The target was an SGNH hydrolase-type esterase domain-containing protein from the Patescibacteria group.

Target sequence: MAHYLIFGDSIGCGEGDPHGGWAKLLAEKYPVKNLSIDGATTDNYVKNFPTNIDKNSTLIIALGVNDSAKLPLTEFQQIIFVGPAPVNQVKVDPVPWAPEISYKNNLIKQFSAAICLIARKEKIKFIDLFNQLPPEYIKTLNDGFHPNHAGHEKIYKIVVKNIKMC

Starting antibody Fv, with heavy (HC) and light (LC) chains each numbered sequentially: VH: QVQLKQSGPGLVQPGGSLSITCTVSGFSLTNLNVHWVRQSPGKGLEWLGVIRSKGIKVYNTPFTSRLSINKDNSKSQVFFKMNSLQSNDTAIYYCARDAEHLSPALGYWGQGTLVTVSA VL: DIQMTQSPVILSVSPGERVSFSCRASQSIDNYLHWYQQRTNGSPRLLIKYANSLNSGIPSRFSGSGSGTDFTLSINSVESEDIADYYCQQTYSQIFTFGAGTKLELK

Co-folded model of the target and the binder:
């Protein structure tokens, strides 16, 4: 029986860290079922909501949360939102191999603040990675987006500090 | 489990057309990109193009006039079509997916489709 | 187009030896350089992403280094299963390109 269920994307899958990433580090301390999907958004979970899950577990959502209202969240005893991490903007504004795509930390900050407001209105705990990750986190992003093992450790330390069930 | 399965081998007459279907599983075509690469004795590995998750297509310059890449997201299929084949188009053709979101290294590969252009 | 030049064409080694593969780009590509292994009759297999990041499931005897124009793939103790062709690839531009490859042979 898992204490925590994780709905995440490629970072939730541990991408960039051959040791399994922040969710693996969390699983070494608590019973965790990691349901992250590479490239996932909320829509992937809406269309194919996982079965055989314990709704007494704490659900951790580490996605874009604007459409999270479409998930059956009221069925879960506790929910935690994990906000977006910053990017290395020099490498991804624009993405050189896909120049129609740009990431700007000022916009990610605004998105993080919007998720925070939604979480507060819905009485959901919010873990603010954007503001809590130290500047050294950016140096772990070899592709400008995915952290290496050291970056995943920084995410883990913030998550584990903030997810205690009581 | 991420898989890319390609339709079987082809024999093409000079001037003919090639069609390959890449059927994917373990991920959504709305989230990740699918690339096409061929391998021939004369030119080694050659990147042909990509269809990105949102539908943007980029073709390598020599192929822009005769290559078409399309997809059906609901069927999890990517369609590769190339026209006007000649003998130097004989190669193994691969579909491949990004290693992860926003990271375009080719992390997952189909089994390859041998295409022979015979006189 | 960004040209990728690999050298040498063939490497012949004994098991347990350290080996290095060279890849040079025709212009700076920062760290947008990836390495692939291809065994006989197999599809390419991603080894290293972004010059030095080991892909998941790849043995730690593989490593990558370099940035800009000059890149190196190393195997610190060659095993018989490492006999394959090795390719570098850039993704710095929208048009991706591969090197011509280096064949690793067992002496």
């Amino acid at each position: 029986m898992a204490h925590y269920l994780i709905f995440g994307d490629s970072i939730g899958c541990g991408e960039g860290d051959p040791h399994g990433g922040w969710a693996k580090l969390l699983a070494e301390k608590y019973p965790v079922k990691n349901l992250s999907i590479d490239g996932a958004t909320t829509d992937n979970y809406v269309k194919n909501f996982p079965t055989n899950i314990d709704k007494n577990s704490t659900l951790i959502i580490a996605l874009g949360v604007n459409d999270s209202a479409k998930l059956p969240l009221t069925e879960f005893q506790q929910i935690i939102f994990v906000g977006p991490a910053p990017v290395n903007q020099v490498k991804v504004d624009p993405v050189p191999w896909a120049p129609e795509i740009s990431y700007k930390n000022n916009l990610i900050k605004q998105f993080s603040a919007a998720i925070c407001l939604i979480a507060r209105k819905e009485k959901i705990k919010f873990i603010d990675l954007f503001n809590q990750l130290p500047p050294e986190y950016i140096k772990t992003l070899n592709d400008g987006f995915h952290p290496n093992h050291a970056g995943h450790e920084k995410i883990y330390k913030i998550v584990v500090k903030n997810i205690k069930m009581c | 489990q991420v898989q890319l399965k390609q339709s079987g081998p082809g024999l093409v007459q000079p001037g003919g057309s090639l069609s390959i279907t890449c059927t994917v599983s373990g991920f959504s075509l709305t989230n990740l990109n699918v690339h096409w690469v061929r391998q021939s004795p004369g030119k080694g590995l050659e990147w042909l193009g990509v269809i990105r998750s949102k539908g943007i297509k980029v073709y390598n310059t020599p192929f822009t006039s005769r290559l078409s890449i399309n997809k059906d997201n609901s069927k999890s299929q990517v369609f590769f079509k190339m026209n006007s084949l000649q003998s130097n188009d004989t190669a193994i053709y691969y579909c491949a997916r990004d290693a992860e979101h926003l990271s375009p290294a080719l992390g997952y590969w189909g089994q390859g489709t041998l295409v022979t252009v015979s006189a | 187009d960004i040209q990728m030049t690999q050298s040498p064409v063939i490497l012949s080694v004994s098991p347990g030896e350290r080996v290095s593969f060279s890849c040079r780009a025709s212009q700076s590509i920062d760290n947008y350089l990836h390495w692939y292994q291809q065994r006989t009759n197999g599809s390419p297999r991603l080894l290293i992403k972004y010059a030095n990041s080991l892909n998941s499931g790849i043995p730690s005897r593989f490593s990558g280094s370099g940035s800009g124009t000059d890149f190196t793939l190393s195997i610190n103790s060659v095993e018989s299963e490492d006999i394959a062709d090795y390719y570098c690839q850039q993704t710095y531009s929208q048009i991706f390109t591969f090197g011509a490859g280096t064949k690793l042979e067992l002496k």

No binding was measured for this document; every structure and effect is a prediction.

## Trial 1: LC 94

With LC glutamine 94 changed to glutamate, the interface was predicted to bind far worse. In the parent, the best design so far, this CDR-L3 residue packed against target Trp97 and Pro99. The change added a negative charge with little difference in shape, but the variant could not be placed reliably on the target, so no contacts explained the drop.

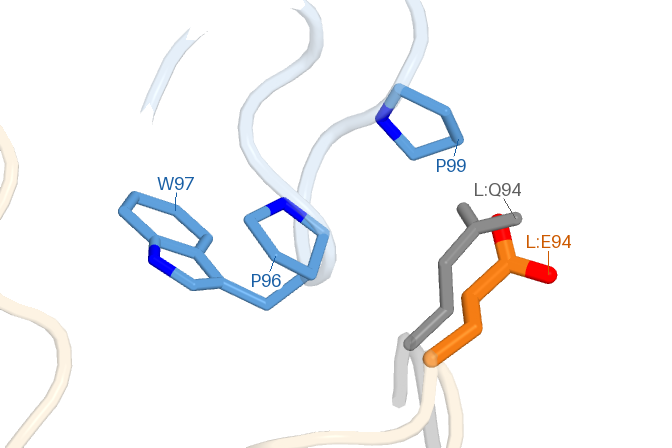
LC glutamine 94 to glutamate, overlaid on the parent's pose near target Pro96, Trp97 and Pro99, with the old side chain gray, the new one orange and target residues blue. Only one of the repeated predictions is pictured each time, with dashes for its possible hydrogen bonds; the text counts only contacts that most of the models share.

## Trial 2: LC 96

The model suggested that LC phenylalanine 96 to tyrosine left affinity about where it was. The CDR-L3 phenylalanine had rested against target Trp97, which tyrosine only grazed. LC Gln94 also lost its packing on Trp97, and LC Tyr50 its packing on target Asn142. The added hydroxyl brought no apparent benefit, and the parent was kept.

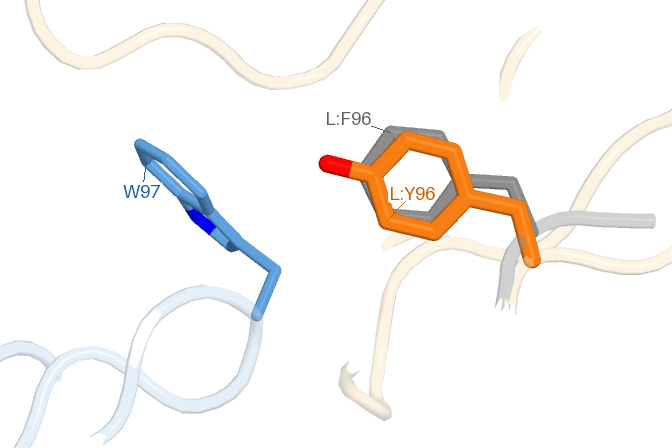
LC phenylalanine 96 to tyrosine, beside target Trp97.

## Trial 3: HC 97 and LC 96

When HC arginine 97 became asparagine and LC phenylalanine 96 became leucine, predicted affinity fell. The short, neutral asparagine could not replace the CDR-H3 arginine's salt bridge to target Asp38, and leucine made no lasting contact in place of the ring on target Trp97. Hydrogen bonds from the HC His101 backbone to Asp38 and from LC Asn52 to target Asn142 also disappeared. Either change could have been responsible, and both were dropped.

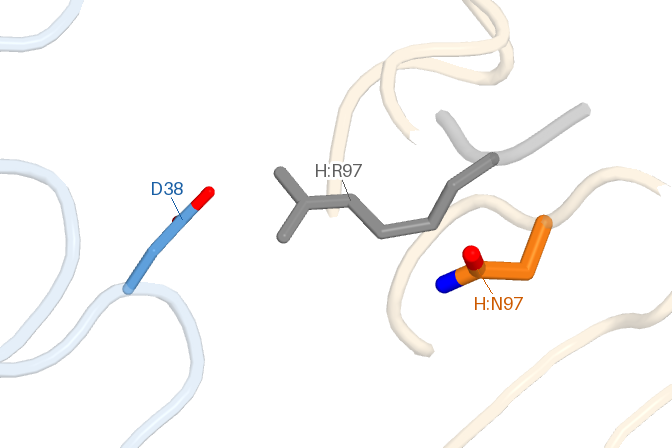
HC arginine 97 to asparagine, beside target Asp38.

## Trial 4: HC 99

For the HC alanine 99 to asparagine variant, modelled binding was essentially unchanged. Both residues only brushed target Glu15 and Asp38 from CDR-H3. An amide can form hydrogen bonds, but this one found no partner on the target, and alanine stayed.

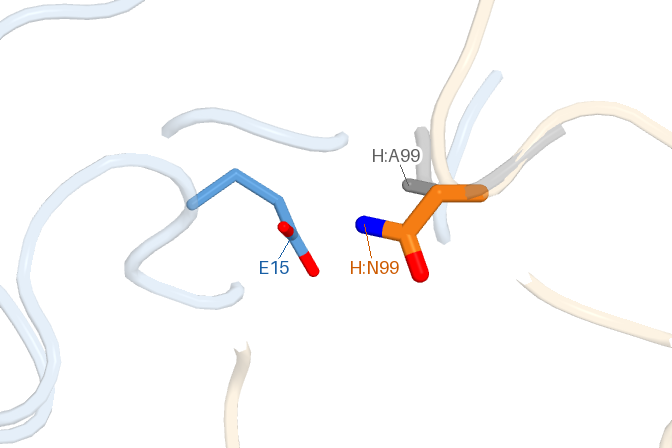
HC alanine 99 to asparagine, near target Glu15.

## Trial 5: LC 32

Changing LC tyrosine 32 to threonine left computed affinity about level. The CDR-L1 tyrosine had hydrogen-bonded to the backbone of target Lys91 and packed against Lys91, Pro96 and Trp97, whereas the smaller threonine held no stable contact. The contacts did not explain why this cost so little. With nothing gained, the parent remained.

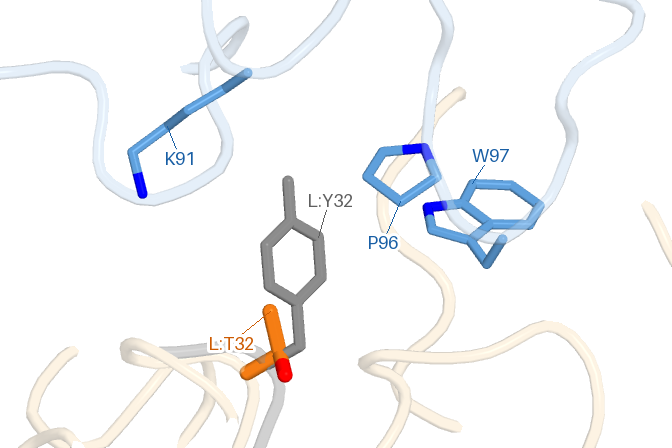
LC tyrosine 32 to threonine, with target Lys91, Pro96 and Trp97.

## Trial 6: HC 56

When HC isoleucine 56 was changed to lysine, predicted affinity rose. Isoleucine in CDR-H2 had simply packed against target Glu100. Lysine kept that packing and added a salt bridge, probably because it combines a long hydrocarbon stem with a positive tip that suits a carboxylate.

Elsewhere, LC Asn31 gained a hydrogen bond to target Asn142 and LC Tyr92 settled against target Pro96, while LC Tyr50 lost its packing on Asn142 and LC Gln94 its packing on target Trp97. This variant became the parent.

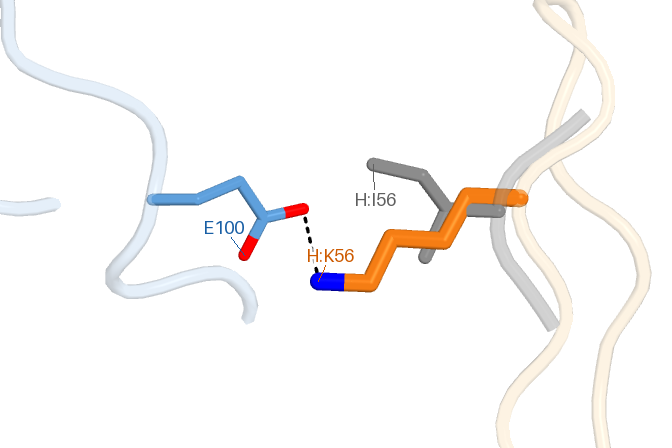
HC isoleucine 56 to lysine, beside target Glu100.

## Trial 7: HC 103 and LC 32

With HC serine 103 changed to leucine and LC tyrosine 32 to threonine, the interface was predicted to bind worse. The CDR-H3 serine had lain at the fringe of target Trp97, Asp143 and His146; leucine instead pressed against target Glu15. HC Glu100 traded one like-charged neighbour, target Asp143, for another, Asp38. Threonine again gave up the tyrosine's contacts, and LC Tyr92 left target Pro96.

Since threonine alone had been tolerated, the bulky leucine beside an acid was the likelier cause, although it was never tested alone. Neither change was kept.

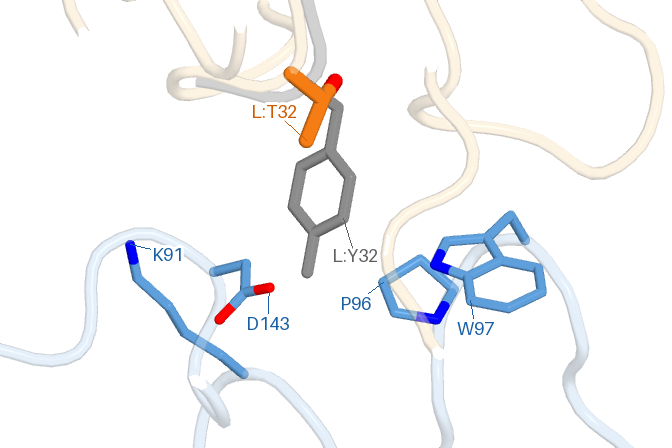
LC tyrosine 32 to threonine, with target Lys91, Pro96, Trp97 and Asp143.

## Trial 8: LC 30

The model suggested that LC aspartate 30 to glycine lowered affinity. The CDR-L1 aspartate had formed a salt bridge with target Lys91, and glycine, lacking a side chain, offered nothing in its place. The lost charge pair was the simplest explanation, though a looser loop may have contributed. Aspartate stayed.

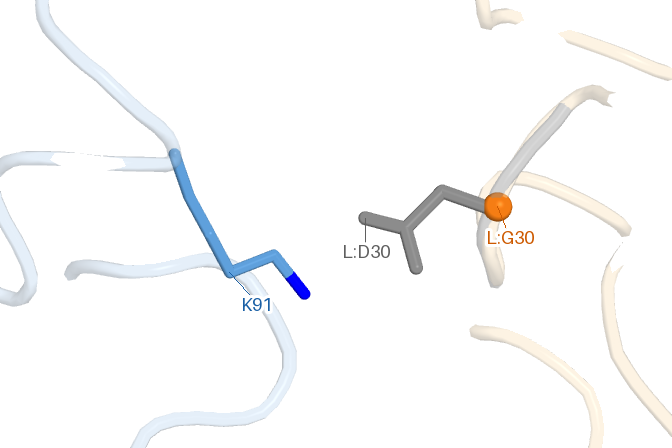
LC aspartate 30 to glycine, beside target Lys91.

## Trial 9: HC 31 and LC 50

When HC asparagine 31 became threonine and LC tyrosine 50 became phenylalanine, predicted affinity held. In CDR-H1, asparagine had packed on target Gly39 and hydrogen-bonded to target Asn44, while threonine only skimmed Gly39. In CDR-L2, phenylalanine preserved both the packing on target Asp143 and the bond from its own backbone to target Asn142, neither of which needed the hydroxyl. The pair was not adopted.

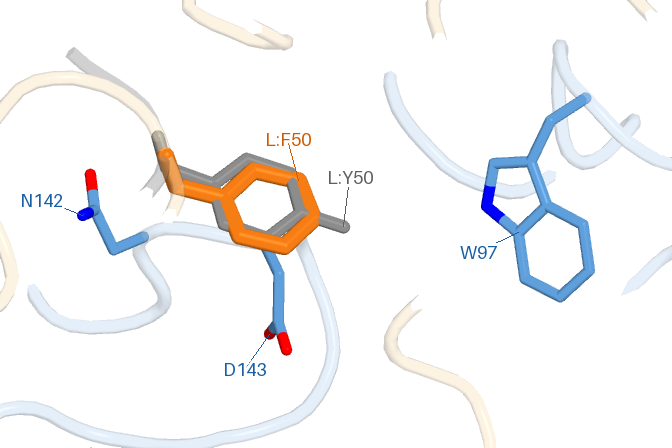
LC tyrosine 50 to phenylalanine, with target Trp97, Asn142 and Asp143.

## Trial 10: HC 100 and LC 50

For the variant with HC glutamate 100 to phenylalanine and LC tyrosine 50 to phenylalanine, modelled binding improved. The CDR-H3 glutamate had sat close to target Glu15 and Asp143, a negative charge among negative charges. Phenylalanine removed that mismatch and packed against Glu15 and target His146. LC Phe50 kept the tyrosine's contacts, while LC Tyr32 stopped packing on target Lys91.

Relief of repulsion, together with ring packing, plausibly accounted for the gain, though no variant isolated the HC change. Both changes passed into the new parent.

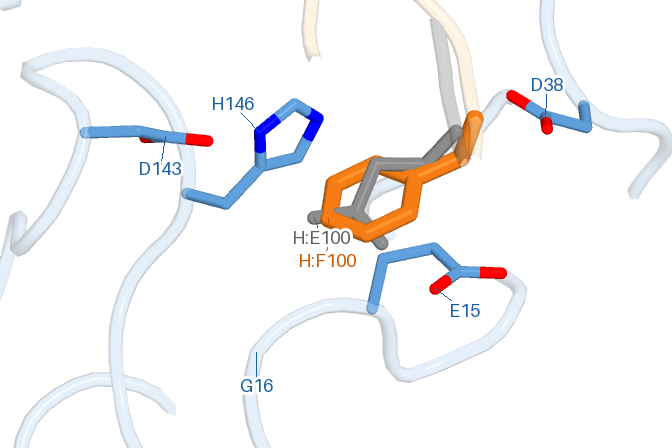
HC glutamate 100 to phenylalanine, among target Glu15, Gly16, Asp38, Asp143 and His146.

## Trial 11: HC 102 and LC 32

Changing HC leucine 102 to threonine and LC tyrosine 32 to threonine reduced computed affinity. The CDR-H3 leucine had nestled against target Trp97, Tyr103 and Phe145. Its replacement left Trp97, kept the other rings, reached target Val92 and hydrogen-bonded to target Asp143. LC Thr32 retained only packing on Trp97.

The whole pose shifted. HC Phe100 moved from target Glu15 onto Tyr103 and Phe145, and the HC His101 backbone bonded to Trp97, but HC Lys56 lost its salt bridge and HC Asn31 its bond to target Asn44. The aromatic patch may have preferred leucine to a small polar residue, though the paired changes left this uncertain. Both were discarded.

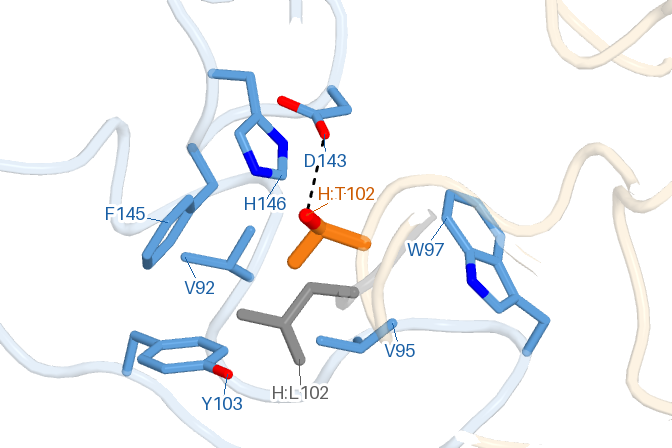
HC leucine 102 to threonine, with target Val92, Trp97, Tyr103, Asp143 and Phe145.

## Trial 12: LC 31

When LC asparagine 31 was changed to glutamate, predicted affinity fell. From CDR-L1, asparagine had hydrogen-bonded to target Lys91 and to both the side chain and backbone of target Asn142. Glutamate formed a salt bridge with Lys91, but LC Asp30 lost its own, so the bridge merely changed hands. The bonds to Asn142 vanished, as did the one from the LC Phe50 backbone. An amide, able both to donate and to accept hydrogen bonds, seemed better suited here, and it stayed.

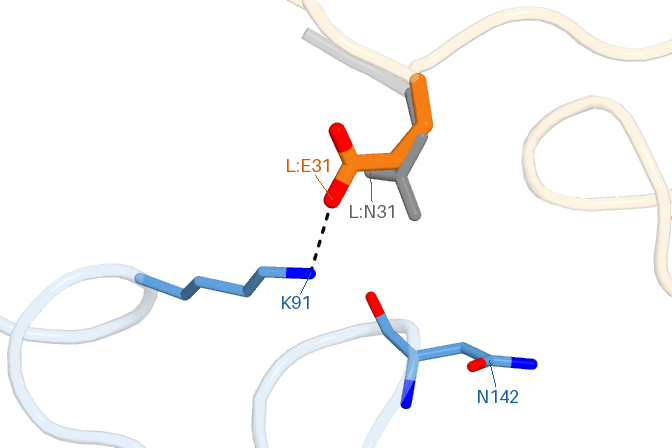
LC asparagine 31 to glutamate, with target Lys91 and Asn142.

## Trial 13: HC 100 and LC 53

With HC phenylalanine 100 and LC serine 53 both changed to leucine, the interface was predicted to bind worse. HC Leu100 still packed on target Glu15 but exchanged His146 for Asp38. In CDR-L2, leucine could not make serine's hydrogen bond to target Asn142 and only grazed it and Gly16. LC Asn31 and Phe50 also lost bonds to Asn142, and HC Asn31 lost its bond to target Asn44. Either the missing ring or the thinned polar network could have mattered, and the parent was retained.

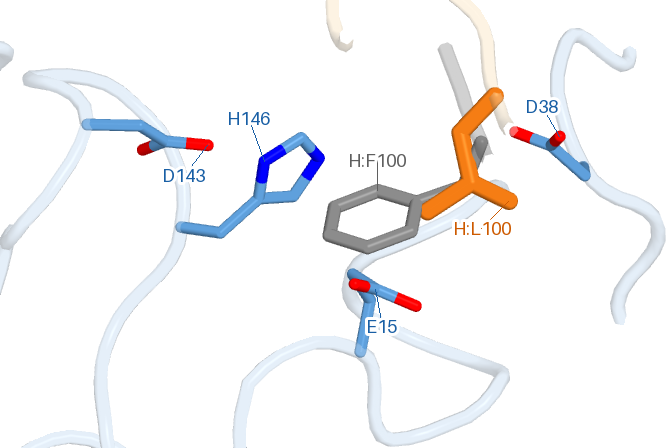
HC phenylalanine 100 to leucine, among target Glu15, Asp38, Asp143 and His146.

## Trial 14: LC 94

The model suggested that LC glutamine 94 to glutamate, made in the current parent, left affinity roughly where it was. Glutamate kept the packing on target Pro99 but brought its charge near target Glu100. LC Tyr32 regained packing on target Lys91, and HC Asn31 lost its bond to target Asn44.

The contacts did not explain the contrast with trial 1, which may have reflected the different parent or the unreliable earlier pose. Glutamine stayed.

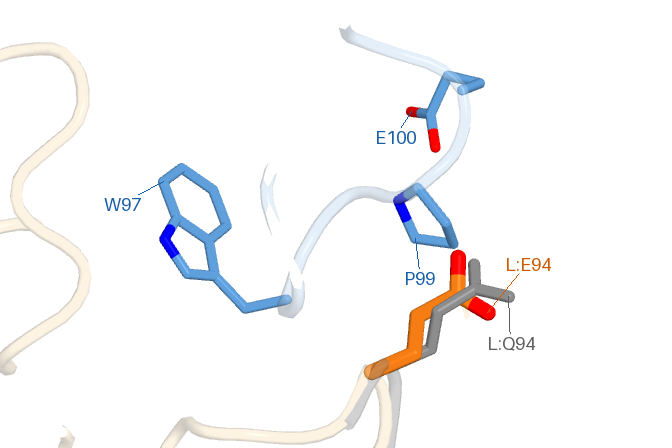
LC glutamine 94 to glutamate, with target Trp97, Pro99 and Glu100.

## Trial 15: HC 100 and LC 91

When HC phenylalanine 100 became leucine and LC threonine 91 became valine, predicted affinity fell. Leucine packed on target Glu15 and His146, as phenylalanine had, and the CDR-L3 valine, like threonine, made only glancing contact with target Trp97. The contacts therefore offered no explanation. Both variants carrying HC Leu100 had fared worse, hinting that a flat ring fitted better, though each included another change. Neither change was kept.

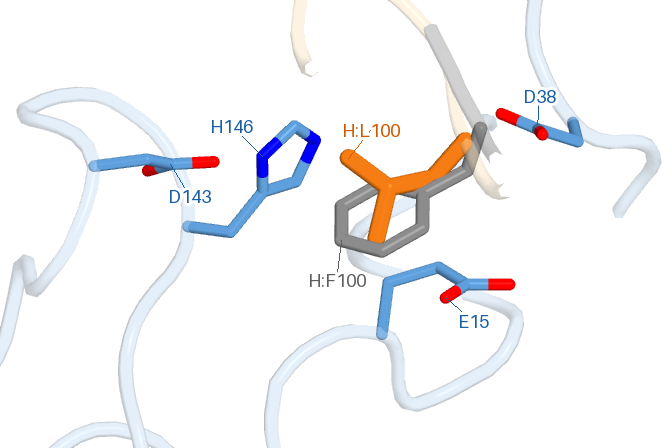
HC phenylalanine 100 to leucine, with target Glu15, Asp38, Asp143 and His146.

## Trial 16: HC 101 and HC 104

For the variant with HC histidine 101 to glutamine and HC proline 104 to tyrosine, modelled binding was far worse. Histidine had packed on target Gly39 while its backbone hydrogen-bonded to target Asp38 and His146; glutamine only brushed Asp38 and Gly39. Tyrosine packed on target Trp97, as proline had. LC Gln94 regained Trp97, and LC Tyr92 lost target Pro96.

The loss of backbone bonds suggested that CDR-H3 had changed shape, whether through losing histidine's fit or proline's rigidity. Both changes were rejected.

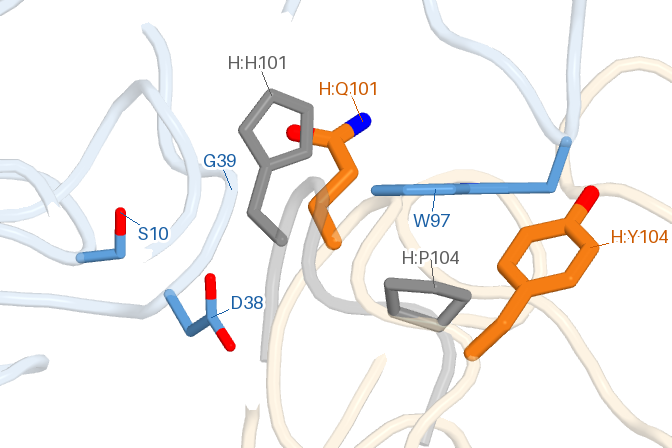
HC histidine 101 to glutamine and HC proline 104 to tyrosine, with target Ser10, Asp38, Gly39 and Trp97.

## The final design and what the target favored

The best design came from trial 10 and carried HC isoleucine 56 to lysine, HC glutamate 100 to phenylalanine and LC tyrosine 50 to phenylalanine. It was predicted to bind far better than the starting antibody, with moderate confidence in its interface.

Final sequence: VH: QVQLKQSGPGLVQPGGSLSITCTVSGFSLTNLNVHWVRQSPGKGLEWLGVIRSKGKKVYNTPFTSRLSINKDNSKSQVFFKMNSLQSNDTAIYYCARDAFHLSPALGYWGQGTLVTVSA VL: DIQMTQSPVILSVSPGERVSFSCRASQSIDNYLHWYQQRTNGSPRLLIKFANSLNSGIPSRFSGSGSGTDFTLSINSVESEDIADYYCQQTYSQIFTFGAGTKLELK

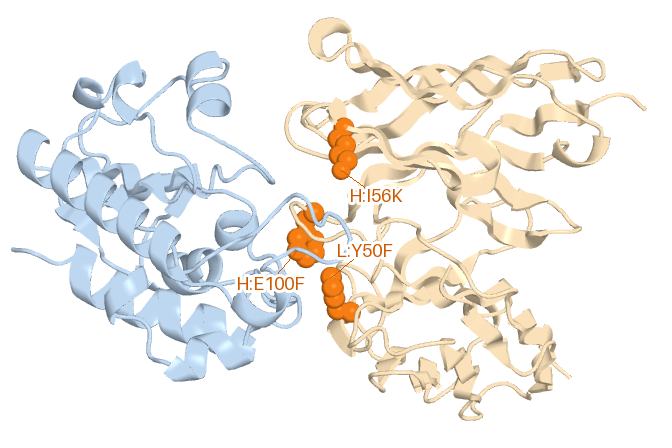
The whole final complex, with the target pale blue, the binder pale orange and side chains that differ from the start as orange spheres.

The predictions favored complementary charges: HC Arg52 and Lys56 facing target Glu100, HC Arg97 facing target Asp38, and LC Asp30 facing target Lys91. Beside target Glu15, Asp143 and His146, they favored an uncharged, probably aromatic residue at HC 100.

They also favored preserving CDR-H3, with HC His101 bonding through its backbone and HC Leu102 and Pro104 lying against the aromatic surface around target Trp97. Target Asn142 appeared to suit small, neutral hydrogen-bonding partners such as LC Asn31, Asn52 and Ser53. HC 31, HC 99 and LC 50 tolerated the replacements tried, as did LC 32 when changed alone and LC 96 as tyrosine.

The predictions argued against placing an acid near the target's acids, removing established salt bridges, trading hydrogen bonds to Asn142 for a redundant charge, and replacing HC His101 and Pro104 together.